# Editing an antibody Fv against ribosomal protein bS20

The target was small ribosomal subunit protein bS20 from the PVC group: MPNIKSAKKRLLTSEKSRQGNKSVKSRITTTRRKFISAVAGDDKTAADAAFGTFCSALDKGVKRGAIKKNNANRRKSRAAARLSSGFAA

The starting Fv, with VH and VL each numbered sequentially, was: VH: EVQLLESGPELVRLGASVKVSCKASGYNFDYATIYWVKQSHGKSLEWIGYIFTVKNFTSYNQKFKGKATLTVDKSSSTAFMHLNSLTSEDSAVYYCARYMGPIRTDDEYLYWGQGTSVTVSS VL: DIVMTQAAPSVPVTPGESVSISCRSSKSLLDDDGDSLLYWFLQRPGQSPQLLIYRASNRASGVPDRFSGSGSGTAFTLRISKVEAEDVGVYYCMQDFELPYTFGGGTKLDVK

Co-folded model of the target and the binder:
């Protein structure tokens, strides 16, 4: 049985990691929703900014280990396609 | 309508390079997502990579890193794929395609060029 | 890389009959949004590929109602009812769940 001090350290470390990943995943979700909304509008500058913010959130997710790089790259590809479709012609 | 016109057939020597062009019309090239696909004779399709012009980022299939380079010229609405150090395994038809994803509806679209045949001879 | 398998390299069919074409992926294609990121293409002889079905079950614009897609996760089916002579060609499945995007080996539809 690990001593009480060792078990407490493991619990605190696990909770910190879980809360950090939850915050990063929530930011990814929030920035995605803002990006989709911006693309549905008519303001290209706002859509470009929202795309950049979403991509940054994905990059931070990869750095924190909350999502895998291939997943982030796929999400960027689909977001780029939305931006292209929203302001084509 | 959206149209993609690729450059004509290429007959090239072993070790040479080739540049395939893909000219887009009927849409805003400042916001372009262009996919490139290889099809060797009698074989399936292979995704090479894509280029997205807004953030100047590309993504390549690892198999084609060092072989293919994707670029765009926004002033002519043309995407390019450069293949270097050609071998007989590079003989294929190469397609460009433009992807348009969902916005207000759930619809997705994919528009293809007519293909460029590249034949590598000794 | 995700391997896409079309077990049948060709399928003979008589015009007016129905046919099903199968595709399996080595990994689940189910996205966080509940979509299976599986796409079907037709390549008619001498032509470029054409999108038929996106996200497993959605018919692309201009594609006749006789084409339908089904399946989820790792197993997918393209069904063609009342096959017509112009349906001849090779049918490919593709995944865009993760990079690199990958295609199945194709299934040739031999319309007699």

Every structure and outcome below was predicted by computer, and none was confirmed by experiment.

Mutant 1. VH I103→S + VL F97→E made no real difference to the calculation. In CDR-H3, VH I103 had rested against target S85 and G86, whereas the smaller serine only grazed target R82 and S85. In CDR-L3, VL E97 kept the backbone hydrogen bond to target R74 and added a salt bridge to it. The new charge pair may have offset the lost packing. The starting design remained the running best.

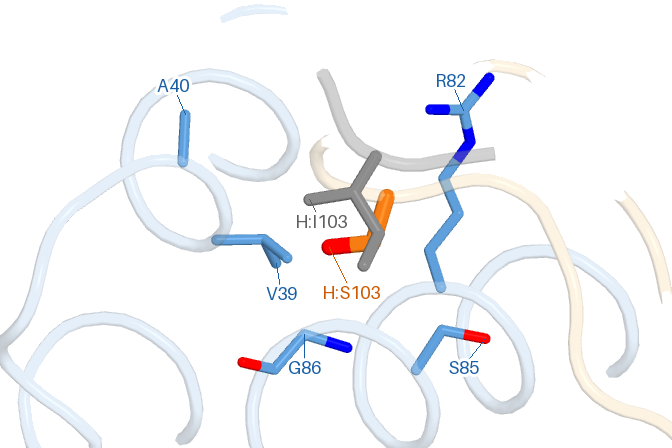
VH I103→S beside target V39, A40, R82, S85 and G86, with the old side chain in gray, the new one in orange and target residues in blue. The close-ups each come from a single predicted structure, whose polar contacts are dashed; the text goes by what most predictions agree on, which may be fewer bonds.

Mutant 2. VH P102→G was favored by the calculation. The proline had made a backbone hydrogen bond to target R82, which the glycine only brushed. However, the pose shifted: the backbone of VH I103 took up a bond to that arginine, VH R98 bonded to target S84, and VH Y99 met target R78. VH Y31 and Y50 gave up some contacts. Replacing a rigid ring with a flexible residue probably let CDR-H3 settle more comfortably, and this mutant became the running best.

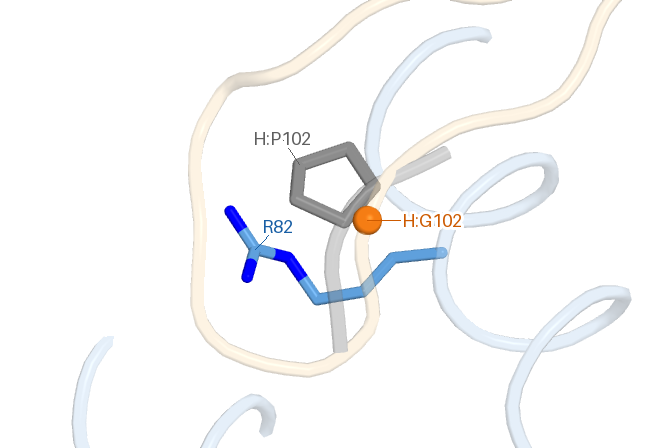
VH P102→G beside target R82.

Mutant 3. VH G102→R + VH E108→M + VL D31→N was strongly disfavored, and the Fv could no longer be placed reliably on the target. In the running best, VH E108 formed a salt bridge with target R78, VL D31 lay at the fringe of target R74 and R78, and VH G102 sat near target R82. Removing two acids and adding a base plausibly suited this arginine-rich surface poorly, though no single edit could be blamed.

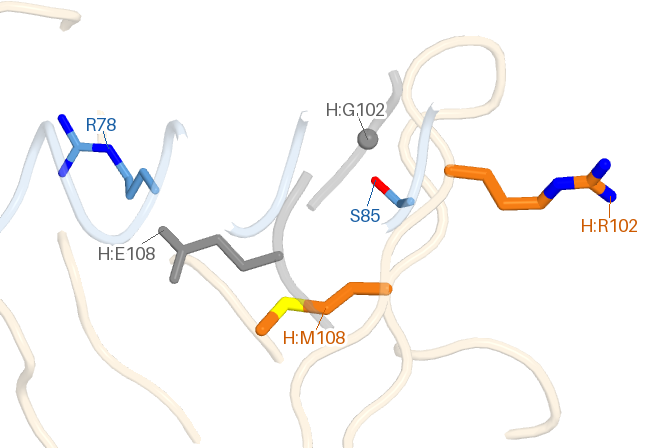
VH G102→R and VH E108→M with target R78 and S85.

Mutant 4. With VH Y27→S + VH F52→L + VH T105→F, the design was heavily disfavored by the calculation. The rings of VH Y27 and F52 had lain against target A88 and A80, respectively, and the backbone of VH T105 had bonded to target R82. The mutant's pose was too uncertain to show what replaced these contacts. Lost aromatic packing, added bulk in CDR-H3 or both could have been responsible.

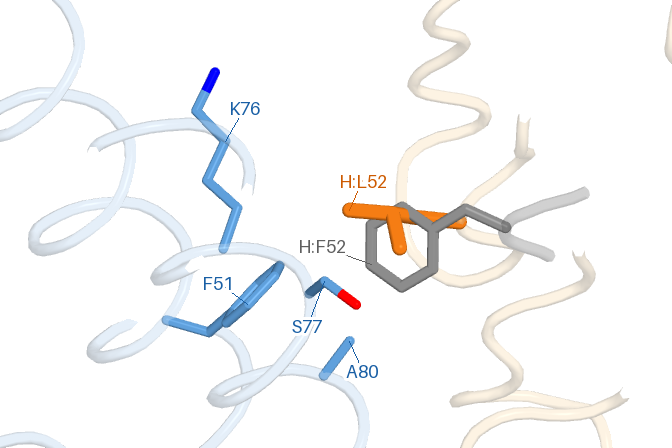
VH F52→L with target F51, K76, S77 and A80.

Mutant 5. VH D106→N was disfavored relative to the running best. The aspartate had formed salt bridges with target R32 and R82, while the asparagine managed only a hydrogen bond to the latter. The backbone bond from VH I103 to target R82 also disappeared, and new contacts from VH Y31 and VL E98 did not compensate. Because aspartate and asparagine are nearly the same shape, the negative charge was probably what mattered.

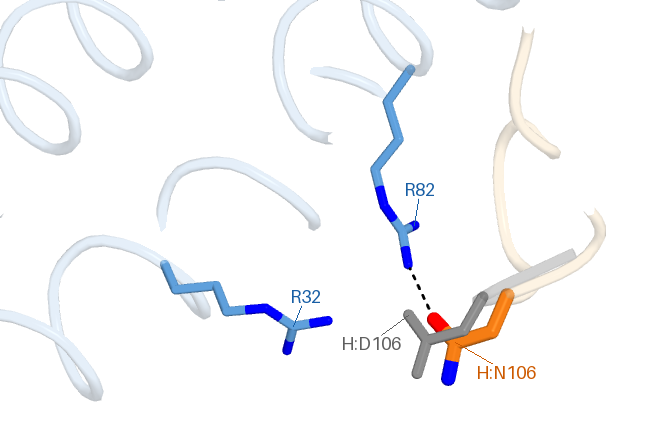
VH D106→N with target R32 and R82.

Mutant 6. The pair VH R104→Y + VL D31→L was disfavored by a wide margin. VH R104 had leaned on target A40, and VL D31 had made glancing contact with target R74 and R78. No dependable pose emerged for the mutant. Swapping an acid for a hydrophobic side chain beside arginines was a plausible cost, but this comparison could not separate the two edits.

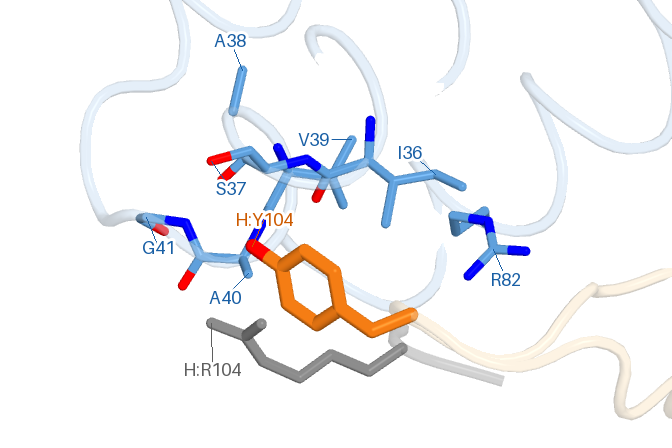
VH R104→Y, laid onto the earlier design's pose, with target I36 through G41 and R82.

Mutant 7. VH T105→I, on its own, was strongly disfavored by the calculation. The threonine had bonded to target R82 through its backbone, and with isoleucine the model could not settle on a placement. That backbone contact did not explain why the side chain mattered so much. Together with the phenylalanine in mutant 4, the result suggested that this part of the loop needed a small residue, a hydroxyl group or both.

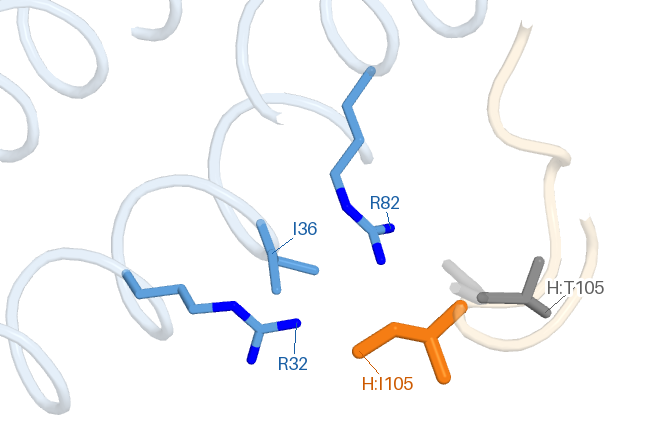
VH T105→I with target R32, I36 and R82.

Mutant 8. VH Y27→S + VL R55→K was neither favored nor disfavored. The serine gave up the tyrosine's contact with target A88 and only skimmed target A89. VL R55 had held a positive charge close to target R78, which the lysine scarcely reached. Any relief from repulsion may have been cancelled by losses, including the bond from VH R98 to target S84 and the salt bridge from VL D33 to target R75. Neither edit was kept, but the tolerance of VH S27 here pointed toward the other edits in mutant 4.

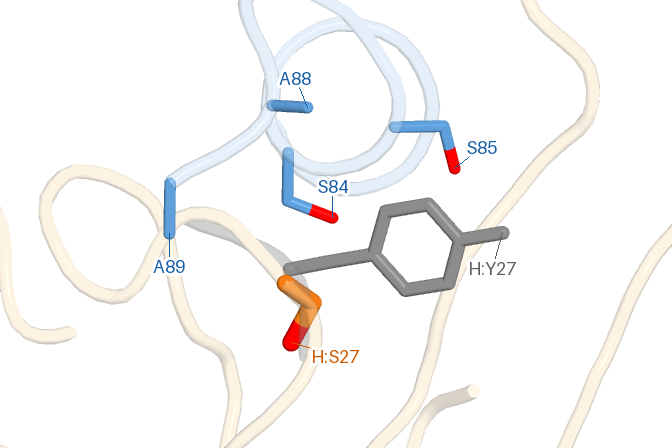
VH Y27→S with target S84, S85, A88 and A89.

Mutant 9. Given VH Y27→F + VL D32→N, the calculation disfavored the mutant and produced no trustworthy pose. VH Y27 had rested on target A88, and VL D32 had been at the edge of target N71 and R75. These modest contacts offered no clear explanation. Since serine had been tolerated at VH 27, the loss of negative charge from CDR-L1 was a reasonable suspect, though it was not tested alone.

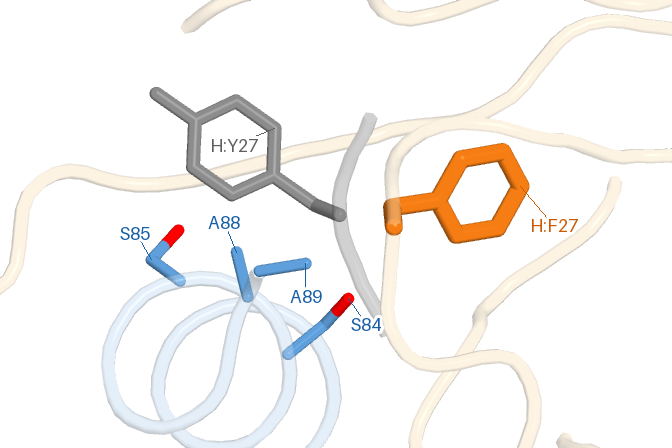
VH Y27→F with target S84, S85, A88 and A89.

Mutant 10. VH Y31→Q + VH E108→Y was sharply disfavored. VH Y31 had hydrogen-bonded to target D48 while lying across target A80, L83 and S84, and VH E108 had paired with target R78. The new contacts could not be read from the uncertain complex. Glutamine lacks a broad ring and tyrosine lacks a charge, so either edit could have hurt. As in mutant 3, the glutamate's own contribution stayed unresolved.

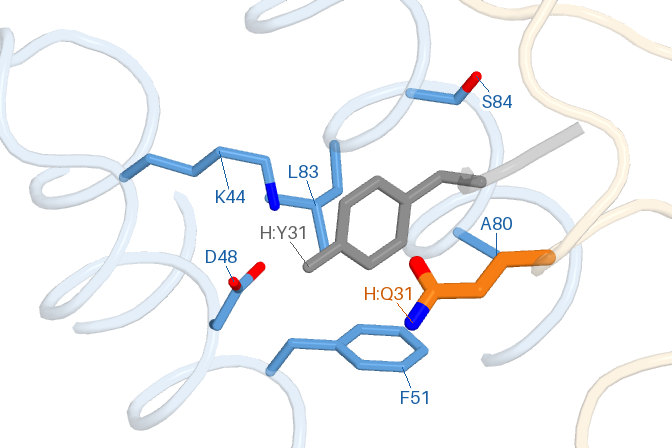
VH Y31→Q with target K44, D48, F51, A80, L83 and S84.

Mutant 11. VL L37→E + VL D96→Y was strongly favored by the calculation. VL L37 had simply rested against target R74; the glutamate kept that contact and formed salt bridges with target R74 and R78. VL D96 had hardly reached target R74, whereas the tyrosine lay against it. VH Y31 also gained packing with target K44, D48 and F87. Net charge was unchanged, so the benefit probably came from a better placed acid, added packing or both. The two edits entered the running best together.

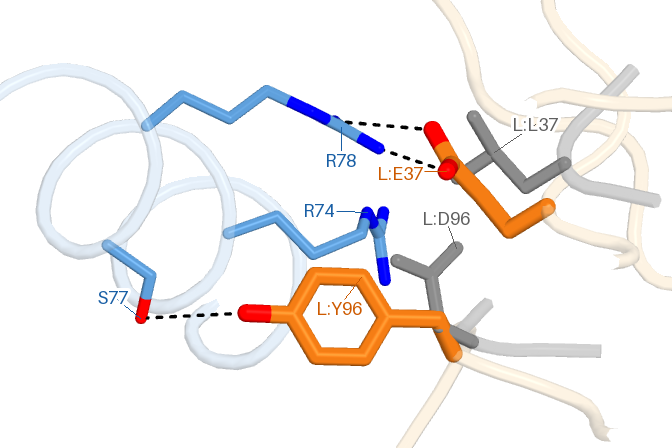
VL L37→E and VL D96→Y with target R74, S77 and R78.

Mutant 12. The single edit VH G102→L was heavily disfavored. In the new running best, the glycine made a backbone hydrogen bond to target R82. Leucine lost it and only brushed target R82 and S85, while VH R104 slipped off target A40 and VH Y31 off target F87. Designs with proline, arginine or leucine here had all fared worse than their glycine counterparts, which suggested that the loop needed glycine's small size or backbone freedom.

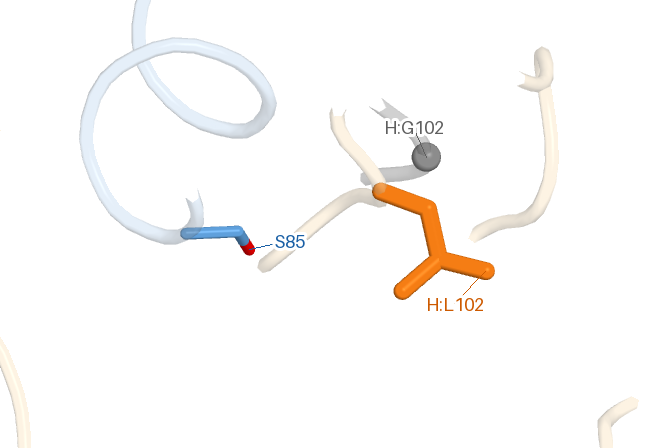
VH G102→L beside target S85.

Mutant 13. For VH K55→L + VH G101→V + VH T105→S, the calculation favored the mutant. In CDR-H2, VH K55 had lacked a stable contact, whereas leucine met the ring of target F51. VH V101 retained glycine's backbone bonds to target A81 and S85 and added packing against target R78, A81 and R82. VH S105, still small and hydroxyl-bearing, preserved the backbone bond to target R82. Elsewhere, VH N28 shifted toward target A88, VH T33 reached target A80, and VH F52 left target F51. Extra nonpolar contact was a likely benefit, though no edit was isolated. All three were carried into the running best.

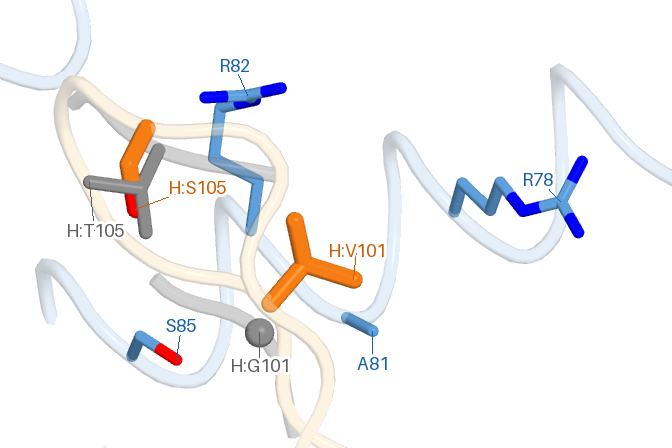
VH G101→V and VH T105→S with target R78, A81, R82 and S85.

Mutant 14. VL D33→E left the calculation essentially unmoved. The longer acid kept the salt bridge with target R75 and added a hydrogen bond to target N71. The charge pair apparently worked at either length, and the extra bond brought no clear advantage. The running best retained aspartate.

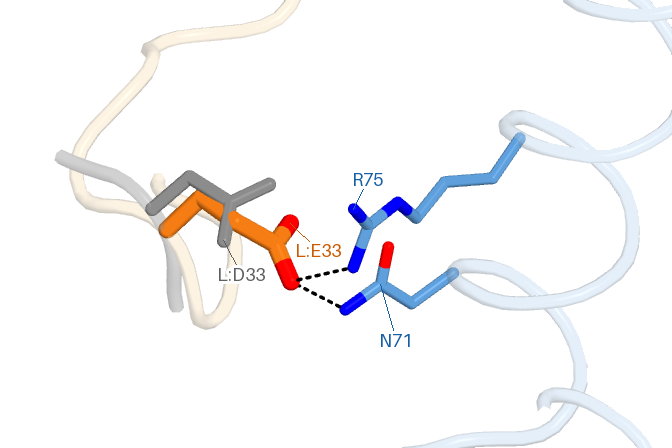
VL D33→E with target N71 and R75.

Mutant 15. VH L55→W + VL D33→Q + VL Y96→E was disfavored by the calculation. Tryptophan extended the leucine's contact with target F51 to target C55 and K76. However, VL Q33 traded the salt bridge to target R75 for simple contact and a hydrogen bond to target N71. VL E96 only grazed target R74, where tyrosine had covered target R74 and R78. CDR-H1 also lost some contacts near the target's C-terminus. These losses seemingly outweighed the gains, and the worth of tryptophan alone stayed unknown.

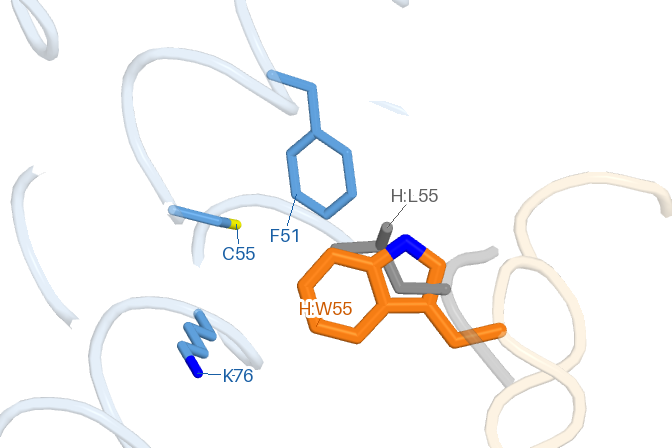
VH L55→W with target F51, C55 and K76.

Mutant 16. VH I103→V + VH R104→Y + VL D33→E came out about level with the running best and was not adopted. Valine lost isoleucine's contact with target G86 but kept those with target V39, A40 and S85, along with the backbone bond to target R82. Tyrosine rested on target A40 as arginine had, and VL E33 still paired with target R75. The tolerance of VH Y104 cast suspicion on VL D31→L in mutant 6, although the background had since changed.

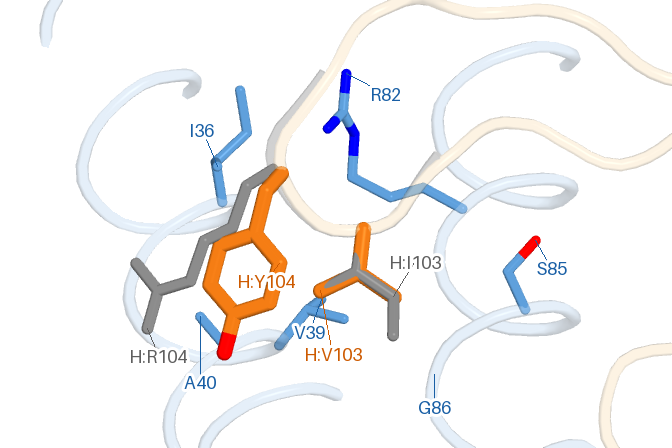
VH I103→V and VH R104→Y with target I36, V39, A40, R82, S85 and G86.

The overall best was mutant 13, which carried VH K55→L + VH G101→V + VH P102→G + VH T105→S + VL L37→E + VL D96→Y. The calculation strongly favored it over the start and modelled its interface with confidence.

Its sequence was: VH: EVQLLESGPELVRLGASVKVSCKASGYNFDYATIYWVKQSHGKSLEWIGYIFTVLNFTSYNQKFKGKATLTVDKSSSTAFMHLNSLTSEDSAVYYCARYMVGIRSDDEYLYWGQGTSVTVSS VL: DIVMTQAAPSVPVTPGESVSISCRSSKSLLDDDGDSELYWFLQRPGQSPQLLIYRASNRASGVPDRFSGSGSGTAFTLRISKVEAEDVGVYYCMQYFELPYTFGGGTKLDVK

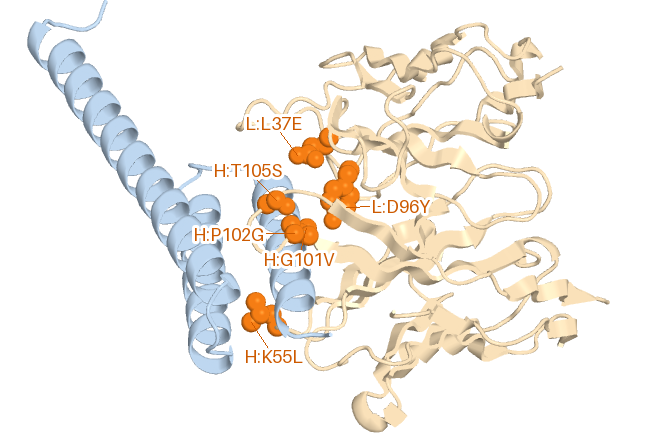
The whole final complex, with the target in pale blue, the binder in pale orange and the side chains that differ from the start as orange spheres.

Against this target, the predictions favored well-placed acids facing its arginines. VH D106 paired with target R32 and R82, VH E108 with target R78, VL E37 with target R74 and R78, VL D31 with target R74, and either acid at VL 33 with target R75. Only at VH 106 was removal of the charge tested alone. An acid was not preferred everywhere: the favored designs had tyrosine at VL 96, lying against the arginine side chains.

Along the target's C-terminal helix, the predictions favored a CDR-H3 that could make backbone hydrogen bonds, with valine at VH 101, glycine at VH 102, isoleucine or valine at VH 103, and serine or threonine at VH 105. The broad ring of VH Y31 near target L83 and F87 and the nonpolar VH V54 and L55 against target F51 extended the modelled interface. The clearest things to avoid were bulky residues at VH 102 or 105 and a neutral amide at VH 106, followed, with less certainty about each edit, by stripping acids from CDR-L1 or VH 108.